# Substitutions in a minibinder against a carrier domain-containing protein

The starting design was a 67-residue, three-helix minibinder, modelled against a mostly helical face of its target, a carrier domain-containing protein.

Target sequence: MEQREVVKRVIGILTEAGEMQRLLEADVDRDDLDSGAGAVTALLNETMPHIAIPEDFSVEEVVSVVGREVGGAVEQLVGAFTLAFTMLAQVHDSGQTDVTSTDVLRDLALRVEAGGPDDDPGSVL

Starting design: SSDEEDEELAKELIKILEEIVKESPKYDPEEKQRLIRYLGIIKFLAQNPFLRKKFMKYFKAIIKKLQ

Here is the predicted structure of the unmutated complex.
């Protein structure tokens, strides 16, 4: 999948996540915040091509091909989300705010520590 | 359930593949580091049952080659 299309899909995911957050703050706690994670999973699945592996490949050759294709797909997604974050962070930090984007990330890190590493595995950068 | 068996199989296979890559004379240190990073990503993604299904074909093919 081309990076341009991955970025468009990430924008859609982030827009929907923002809408879900507003609905939750206005009304009812929901356990379905993972619906954004489901959309990321679907996008990752669509980004990874079908990998044809010849029967004569060694174990090492299979690892190399599958690993490169999966790694490439993940790097595309991480790159798209990082781009979106960076743009939003710059706009936010250039405004009148007492809480910077870095402060927000620090708060997220504290929440992750409180939840424990086994319950909430960190994201891949 | 078969999902729990598949999850455990994926974890054990990734451990074996990491050792094969680390001990291989075929890769230089930078290539080894890159492949280990990719295996770590696959290990993390295989915790999700939907993504794990996509990898099971490859895991089964690799197991067949190890036998």
């Amino acid at each position: 999948m081309e990076q341009r299309e991955v970025v468009k899909r990430v924008i859609g995911i982030l827009t929907e996540a923002g809408e879900m957050q507003r609905l939750l703050e206005a009304d009812v706690d929901r356990d379905d915040l993972d619906s954004g994670a489901g959309a990321v999973t679907a996008l990752l699945n669509e980004t990874m091509p079908h990998i044809a592996i010849p029967e004569d490949f060694s174990v090492e050759e299979v690892v190399s091909v599958v690993g490169r294709e999966v790694g490439g797909a993940v790097e595309q997604l991480v790159g798209a989300f990082t781009l979106a974050f960076t743009m939003l962070a710059q706009v936010h930090d250039s405004g009148q705010t007492d809480v910077t984007s870095t402060d927000v990330l620090r708060d997220l890190a504290l929440r992750v520590e409180a939840g424990g590493p086994d319950d909430d595995p960190g994201s891949v950068l | 359930s078969s999902d729990e068996e598949d999850e455990e199989l994926a974890k054990e296979l990734i451990k074996i593949l990491e050792e094969i890559v680390k001990e291989s004379p075929k890769y230089d240190p930078e290539e080894k580091q890159r492949l280990i990073r990719y295996l770590g990503i696959i290990k993390f993604l295989a915790q999700n049952p939907f993504l794990r299904k996509k990898f099971m074909k490859y895991f089964k093919a690799i197991i067949k080659k190890l036998q």

Every structure and binding outcome here came from computation, not experiment.

The binder's first helix set Leu17 against target Val63 and Ile20 against target Glu60, which also met Tyr27 from a binder loop. Helix 2 laid Leu35, Tyr38, Leu39 and Ile42 along the target helix from Val63 to Gly71, while its Leu45 reached target Leu44. Helix 3 ran from target Thr41 and Asn45, across the loop containing Met48 and Ile51, to Val59 and Val62. This design served as the first lead.

## Step 1: Positions 35 and 57

Changing binder leucine 35 to asparagine and lysine 57 to leucine was predicted to hurt binding. Leu35 had rested against target Ser64, whereas Lys57, on helix 3, had no steady partner. The variant could not be placed reliably. Lost nonpolar packing at 35 was a plausible cause, though neither substitution was tested alone.

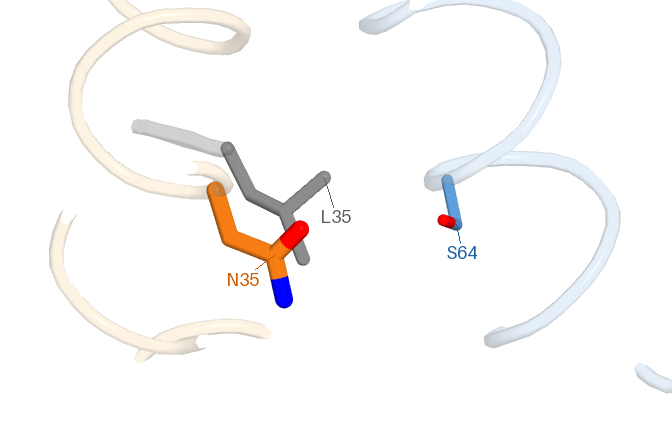
Binder leucine 35 to asparagine beside target Ser64, with the old side chain gray, the new one orange and the target blue. Only one of the repeated predictions is pictured each time, with dashes for its possible hydrogen bonds; the text goes by what most predictions agree on, which may be fewer bonds.

## Step 2: Positions 51 and 54

With leucine 51 to isoleucine and lysine 54 to histidine, the modelled interaction was essentially unaffected, and neither was kept. Binder Leu51 had touched target Thr41 and Asn45, while Lys54 had hydrogen-bonded to target Asn45 and leaned on Met48. The new contacts were uncertain, but isoleucine preserves hydrophobic bulk and histidine can still form hydrogen bonds.

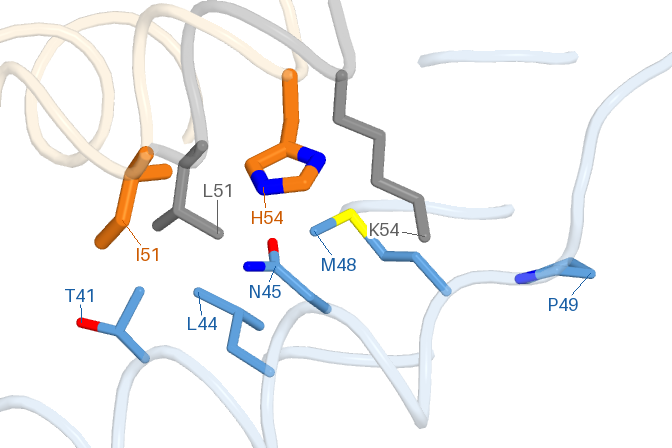
Leucine 51 to isoleucine and lysine 54 to histidine, near target Thr41, Asn45 and Met48.

## Step 3: Positions 51 and 65

After leucine 51 to serine and lysine 65 to valine, predicted affinity fell below that of the current lead. Binder Lys65 had lain across target Val59 and Val62 and hydrogen-bonded to the backbone of Glu55 and Phe57. Valine's side chain cannot make those bonds, and serine gives up most of leucine's packing surface. Either loss could have mattered; no dependable pose emerged.

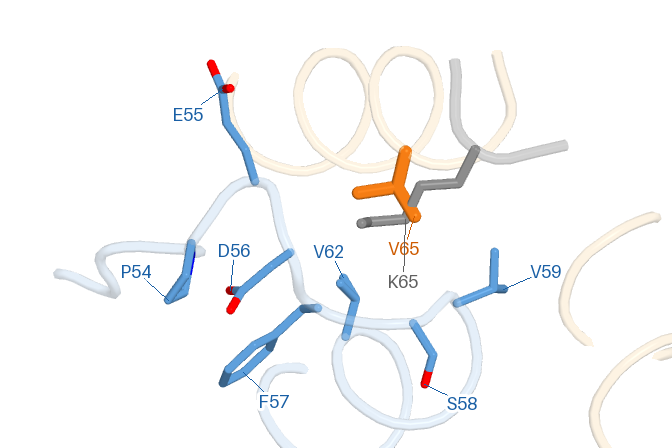
Lysine 65 to valine, near target Glu55, Phe57, Val59 and Val62.

## Step 4: Positions 38 and 55

Tyrosine 38 to glutamate with phenylalanine 55 to isoleucine appeared to hurt computed binding. Binder Tyr38 had covered target Gly67, Arg68 and Gly71, and Phe55 had met target Met48 and Val70. Glycines leave a flat patch on a helix, which probably suited a ring better than a carboxylate. However, the new arrangement was unresolved, and isoleucine may have contributed.

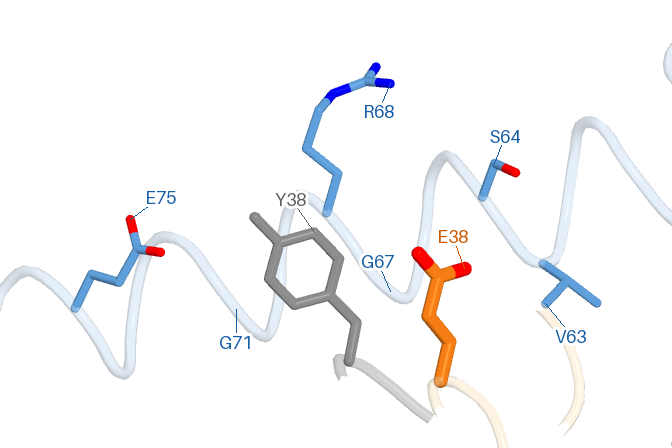
Tyrosine 38 to glutamate, near target Gly67, Arg68 and Gly71.

## Step 5: Positions 54 and 62

With lysine 54 to threonine and isoleucine 62 to tyrosine, the interaction was predicted to be disfavoured. Binder Ile62 had sat against target Val62. Tyrosine may have crowded that spot, or threonine may have been too short to reach target Asn45, but the model was too uncertain to tell.

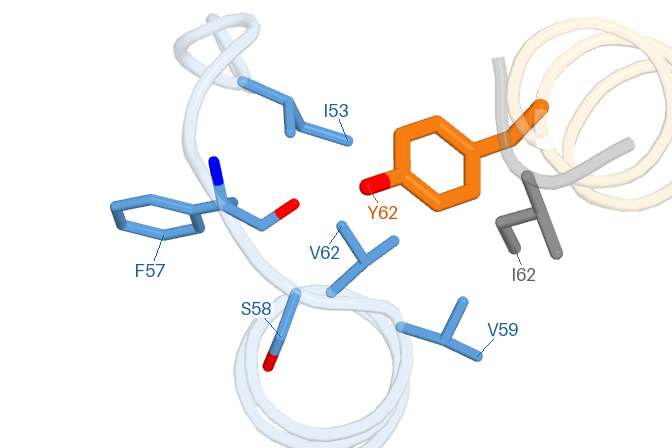
Isoleucine 62 to tyrosine, near target Ile53, Val59 and Val62.

## Step 6: Position 54

After lysine 54 to histidine alone, expected affinity was level with the current lead, which stayed in place. Whether histidine retained the contacts with target Asn45 and Met48 was unclear. Because histidine is mostly uncharged at neutral pH, the result suggested that this position did not need a positive charge.

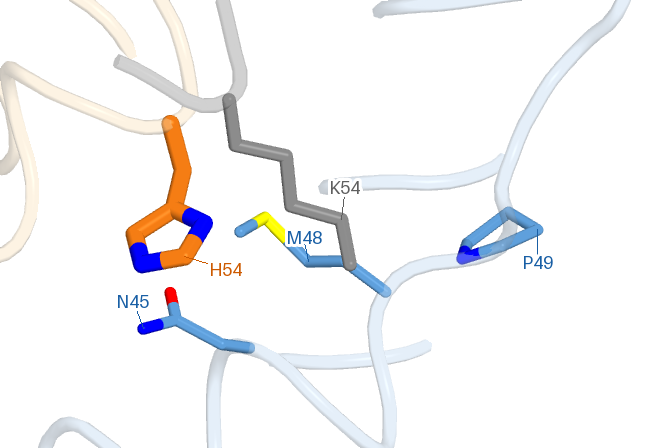
Lysine 54 to histidine, near target Asn45, Met48 and Pro49.

## Step 7: Positions 41 and 44

Isoleucine 41 to phenylalanine with phenylalanine 44 to tryptophan seemed to weaken modelled binding. On binder helix 2, Ile41 had only grazed target Val70 and Val74, and Phe44 had brushed target Pro121. Larger rings can fill gaps, but only if their shapes fit. No reliable placement emerged, and the faint original contacts did not explain the loss.

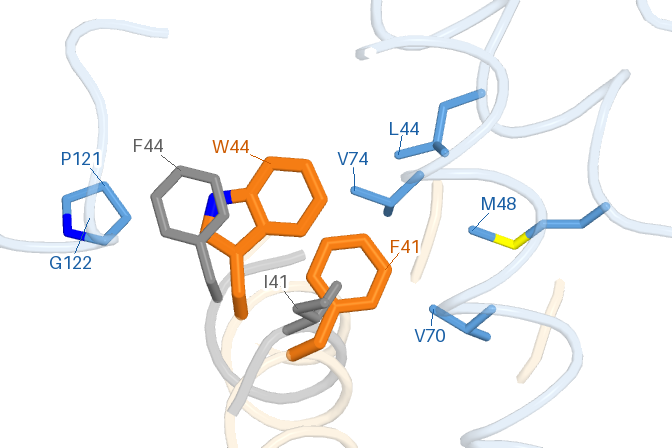
Isoleucine 41 to phenylalanine and phenylalanine 44 to tryptophan, near target Val70, Val74 and Pro121.

## Step 8: Positions 38 and 45

With tyrosine 38 to glutamine and leucine 45 to valine, the computed interaction was less favourable. The substitutions removed the ring over target Gly67 and Gly71 and shortened the side chain facing target Leu44. This second setback without Tyr38 hinted that its ring mattered, although the change was again paired and the geometry unsettled.

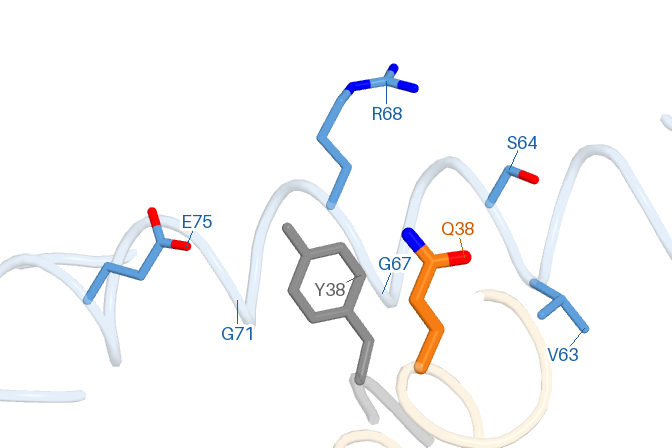
Tyrosine 38 to glutamine, near target Gly67, Arg68 and Gly71.

## Step 9: Positions 45 and 51

After leucine 45 to phenylalanine and leucine 51 to glutamine, the binder lost predicted affinity. Together these leucines had covered target Thr41, Leu44 and Asn45; their replacements could not be located with confidence. As in step 3, a polar residue at 51 accompanied a loss, suggesting a hydrophobic preference, though the bulkier residue at 45 could also have been responsible.

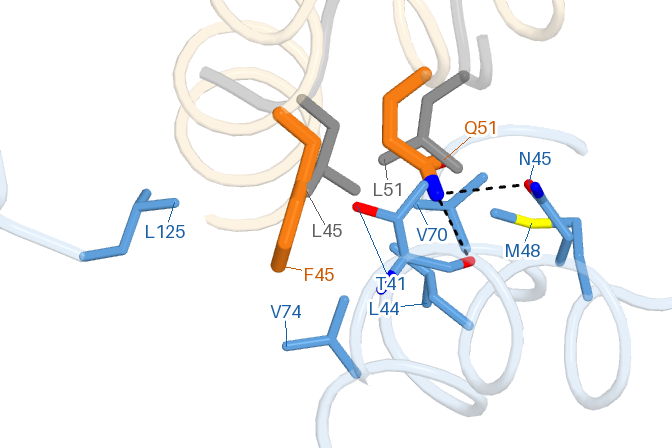
Leucine 45 to phenylalanine and leucine 51 to glutamine, near target Thr41, Leu44 and Asn45.

## Step 10: Position 26

Lysine 26 to tryptophan looked neutral for predicted binding and was not retained. This binder loop residue had only skimmed target Ser58 and Glu61. Tryptophan's position was uncertain, but the result implied that any attraction between the lysine and that glutamate was dispensable.

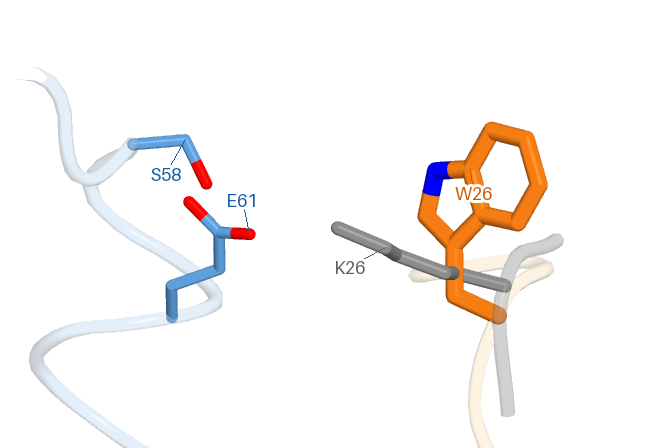
Lysine 26 to tryptophan, near target Ser58 and Glu61.

## Step 11: Positions 41 and 54

With isoleucine 41 to leucine and lysine 54 to histidine, the modelled interaction was about as favourable as before, so the starting design remained the current lead. Binder Leu41 settled against target Val70 and Val74. His54 hydrogen-bonded to target Asn45 and packed against it, but lacked lysine's backbone bond and contact with target Met48.

Elsewhere, binder Tyr27 lost its hydrogen bond to the target Glu60 backbone, and binder Ile42 left target Val70. Gains and losses may have cancelled.

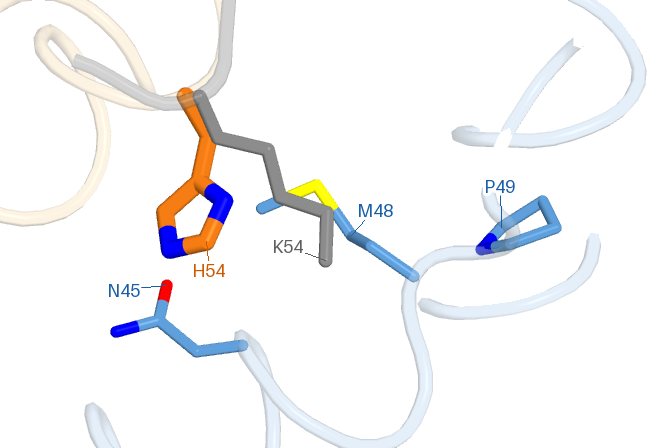
Lysine 54 to histidine, beside target Asn45, Met48 and Pro49.

## Step 12: Position 58

After tyrosine 58 to methionine, computed affinity roughly matched the current lead, and tyrosine stayed. Binder Tyr58 had hydrogen-bonded to the target Ile51 backbone and nestled among Ile51, Ile53 and Val66. Methionine lacks the hydroxyl, so hydrophobic filling may have been sufficient, though there was no trustworthy pose to confirm it.

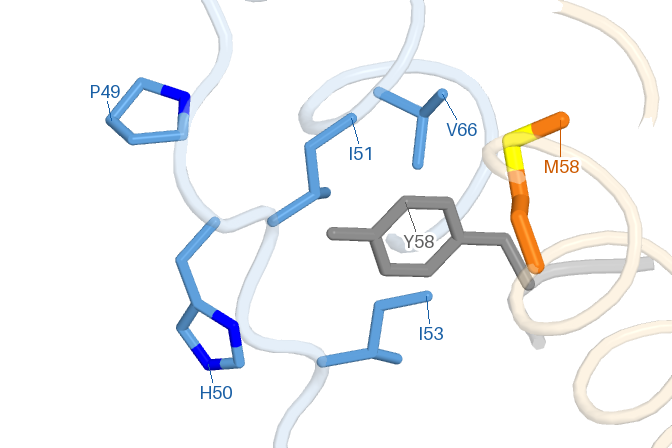
Tyrosine 58 to methionine, near target Ile51, Ile53 and Val66.

## Step 13: Positions 26 and 39

Lysine 26 to leucine with leucine 39 to tryptophan was predicted to help binding greatly, and the variant became the current lead. On binder helix 2, Leu39 had contacted only target Val63. Trp39 spread across target Val63, Val66 and Gly67 and hydrogen-bonded to the Val63 backbone. Tryptophan offers both a broad ring and an NH donor, which plausibly suited a helix whose backbone was left accessible by glycine.

Binder Leu26 now rested on target Glu60, while binder Ile20 lost that contact. Binder Glu31 gained a hydrogen bond to target Ser64, Arg37 a salt bridge to target Glu75, and Ile42 packing against target Val66. Helix 2 seemed better seated, but neither substitution could take sole credit.

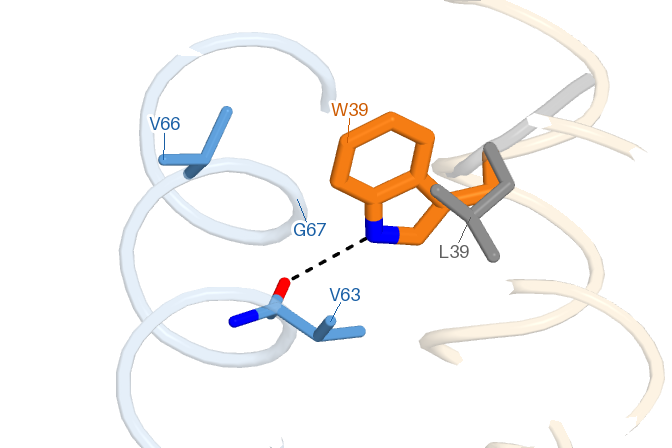
Leucine 39 to tryptophan, near target Val63, Val66 and Gly67.

## Step 14: Position 50

With phenylalanine 50 to isoleucine, the predicted interaction was more favourable, and the substitution joined the current lead. On binder helix 3, Phe50 had touched target Thr41 and Asn45; in this model, isoleucine kept only Thr41. Binder Tyr58 gained a hydrogen bond to the target Pro49 backbone and recovered packing against Ile53.

Meanwhile, binder Phe44 and Asn48 lost their contacts with target Leu125, and binder Leu45 left target Leu44. The smaller side chain may have let helix 3 fit the target loop better, outweighing those losses.

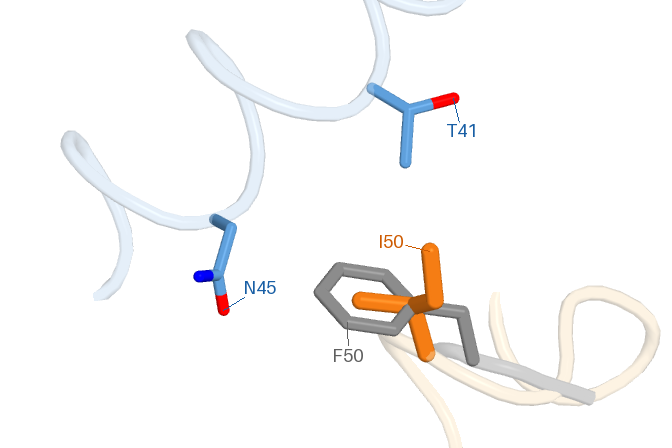
Phenylalanine 50 to isoleucine, near target Thr41 and Asn45.

## Step 15: Positions 35 and 58

After leucine 35 to isoleucine and tyrosine 58 to arginine, expected affinity dropped far below the current lead, and both were discarded. The new contacts could not be established. Since methionine had been tolerated at 58 in the starting design, placing a charge among target Ile51, Ile53 and Val66 seemed a likelier problem than losing tyrosine's hydrogen bonds. Isoleucine's different branching beside target Ser64 could also have hurt.

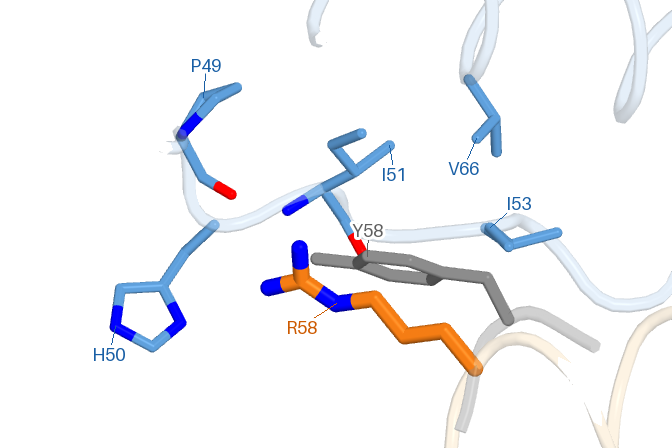
Tyrosine 58 to arginine, overlaid on the earlier design's pose near target Ile51, Ile53 and Val66.

## Step 16: Positions 7 and 55

Glutamate 7 to leucine with phenylalanine 55 to leucine appeared to help computed binding, and both were kept. Position 7, on binder helix 1, had no stable target contact before or after. Leu55 preserved the packing against target Met48 and Val70, while binder Leu45 gained contact with target Val74 and binder Leu51 regained target Thr41. A smaller residue at 55 may have let its neighbours settle, but its effect was not separated from that of Leu7.

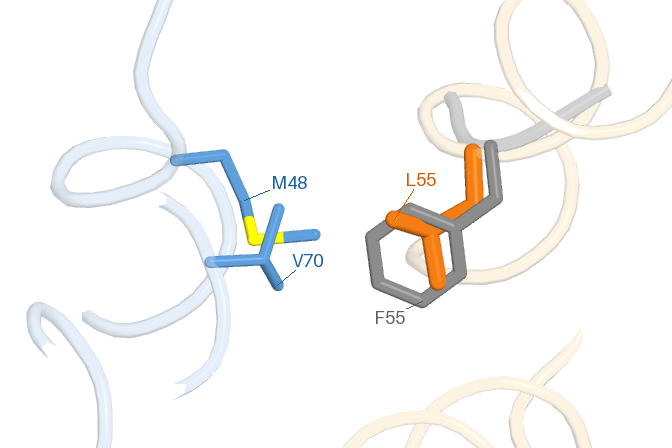
Phenylalanine 55 to leucine, near target Met48 and Val70.

## The final design

The design from step 16 was the best overall, with a confidently modelled interface and far better predicted binding than the start. It carried Leu7, Leu26, Trp39, Ile50 and Leu55 as its new residues.

Final sequence: SSDEEDLELAKELIKILEEIVKESPLYDPEEKQRLIRYWGIIKFLAQNPILRKKLMKYFKAIIKKLQ

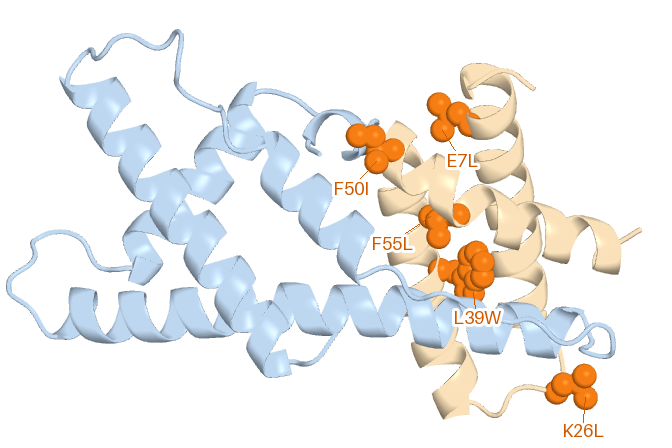
The final complex, with the target pale blue, the binder pale orange and the substituted side chains as orange spheres.

## What this target wants from a binder

Along the target helix from Val63 to Gly71, the predictions favoured designs with broad aromatic side chains: binder Tyr38 over the glycines and Trp39 reaching the backbone. Around them, binder Leu26 met target Glu60, while binder Glu31 and Arg37 supplied polar partners for target Ser64 and Glu75.

On binder helix 3, they favoured medium-sized aliphatic residues at 50, 51 and 55, and an uncharged, largely hydrophobic residue at 58. Position 54 accepted lysine or histidine, both able to hydrogen-bond to target Asn45. The best design also kept compact Ile62 and long Lys65, which reached the target loop's backbone.

The predictions argued against arginine at 58, glutamate or glutamine at 38, polar residues at 35 or 51, shorter side chains at 45, 54 or 65, and added aromatic bulk at 41, 44, 45 or 62. Each of these cautions came from paired substitutions and is therefore provisional.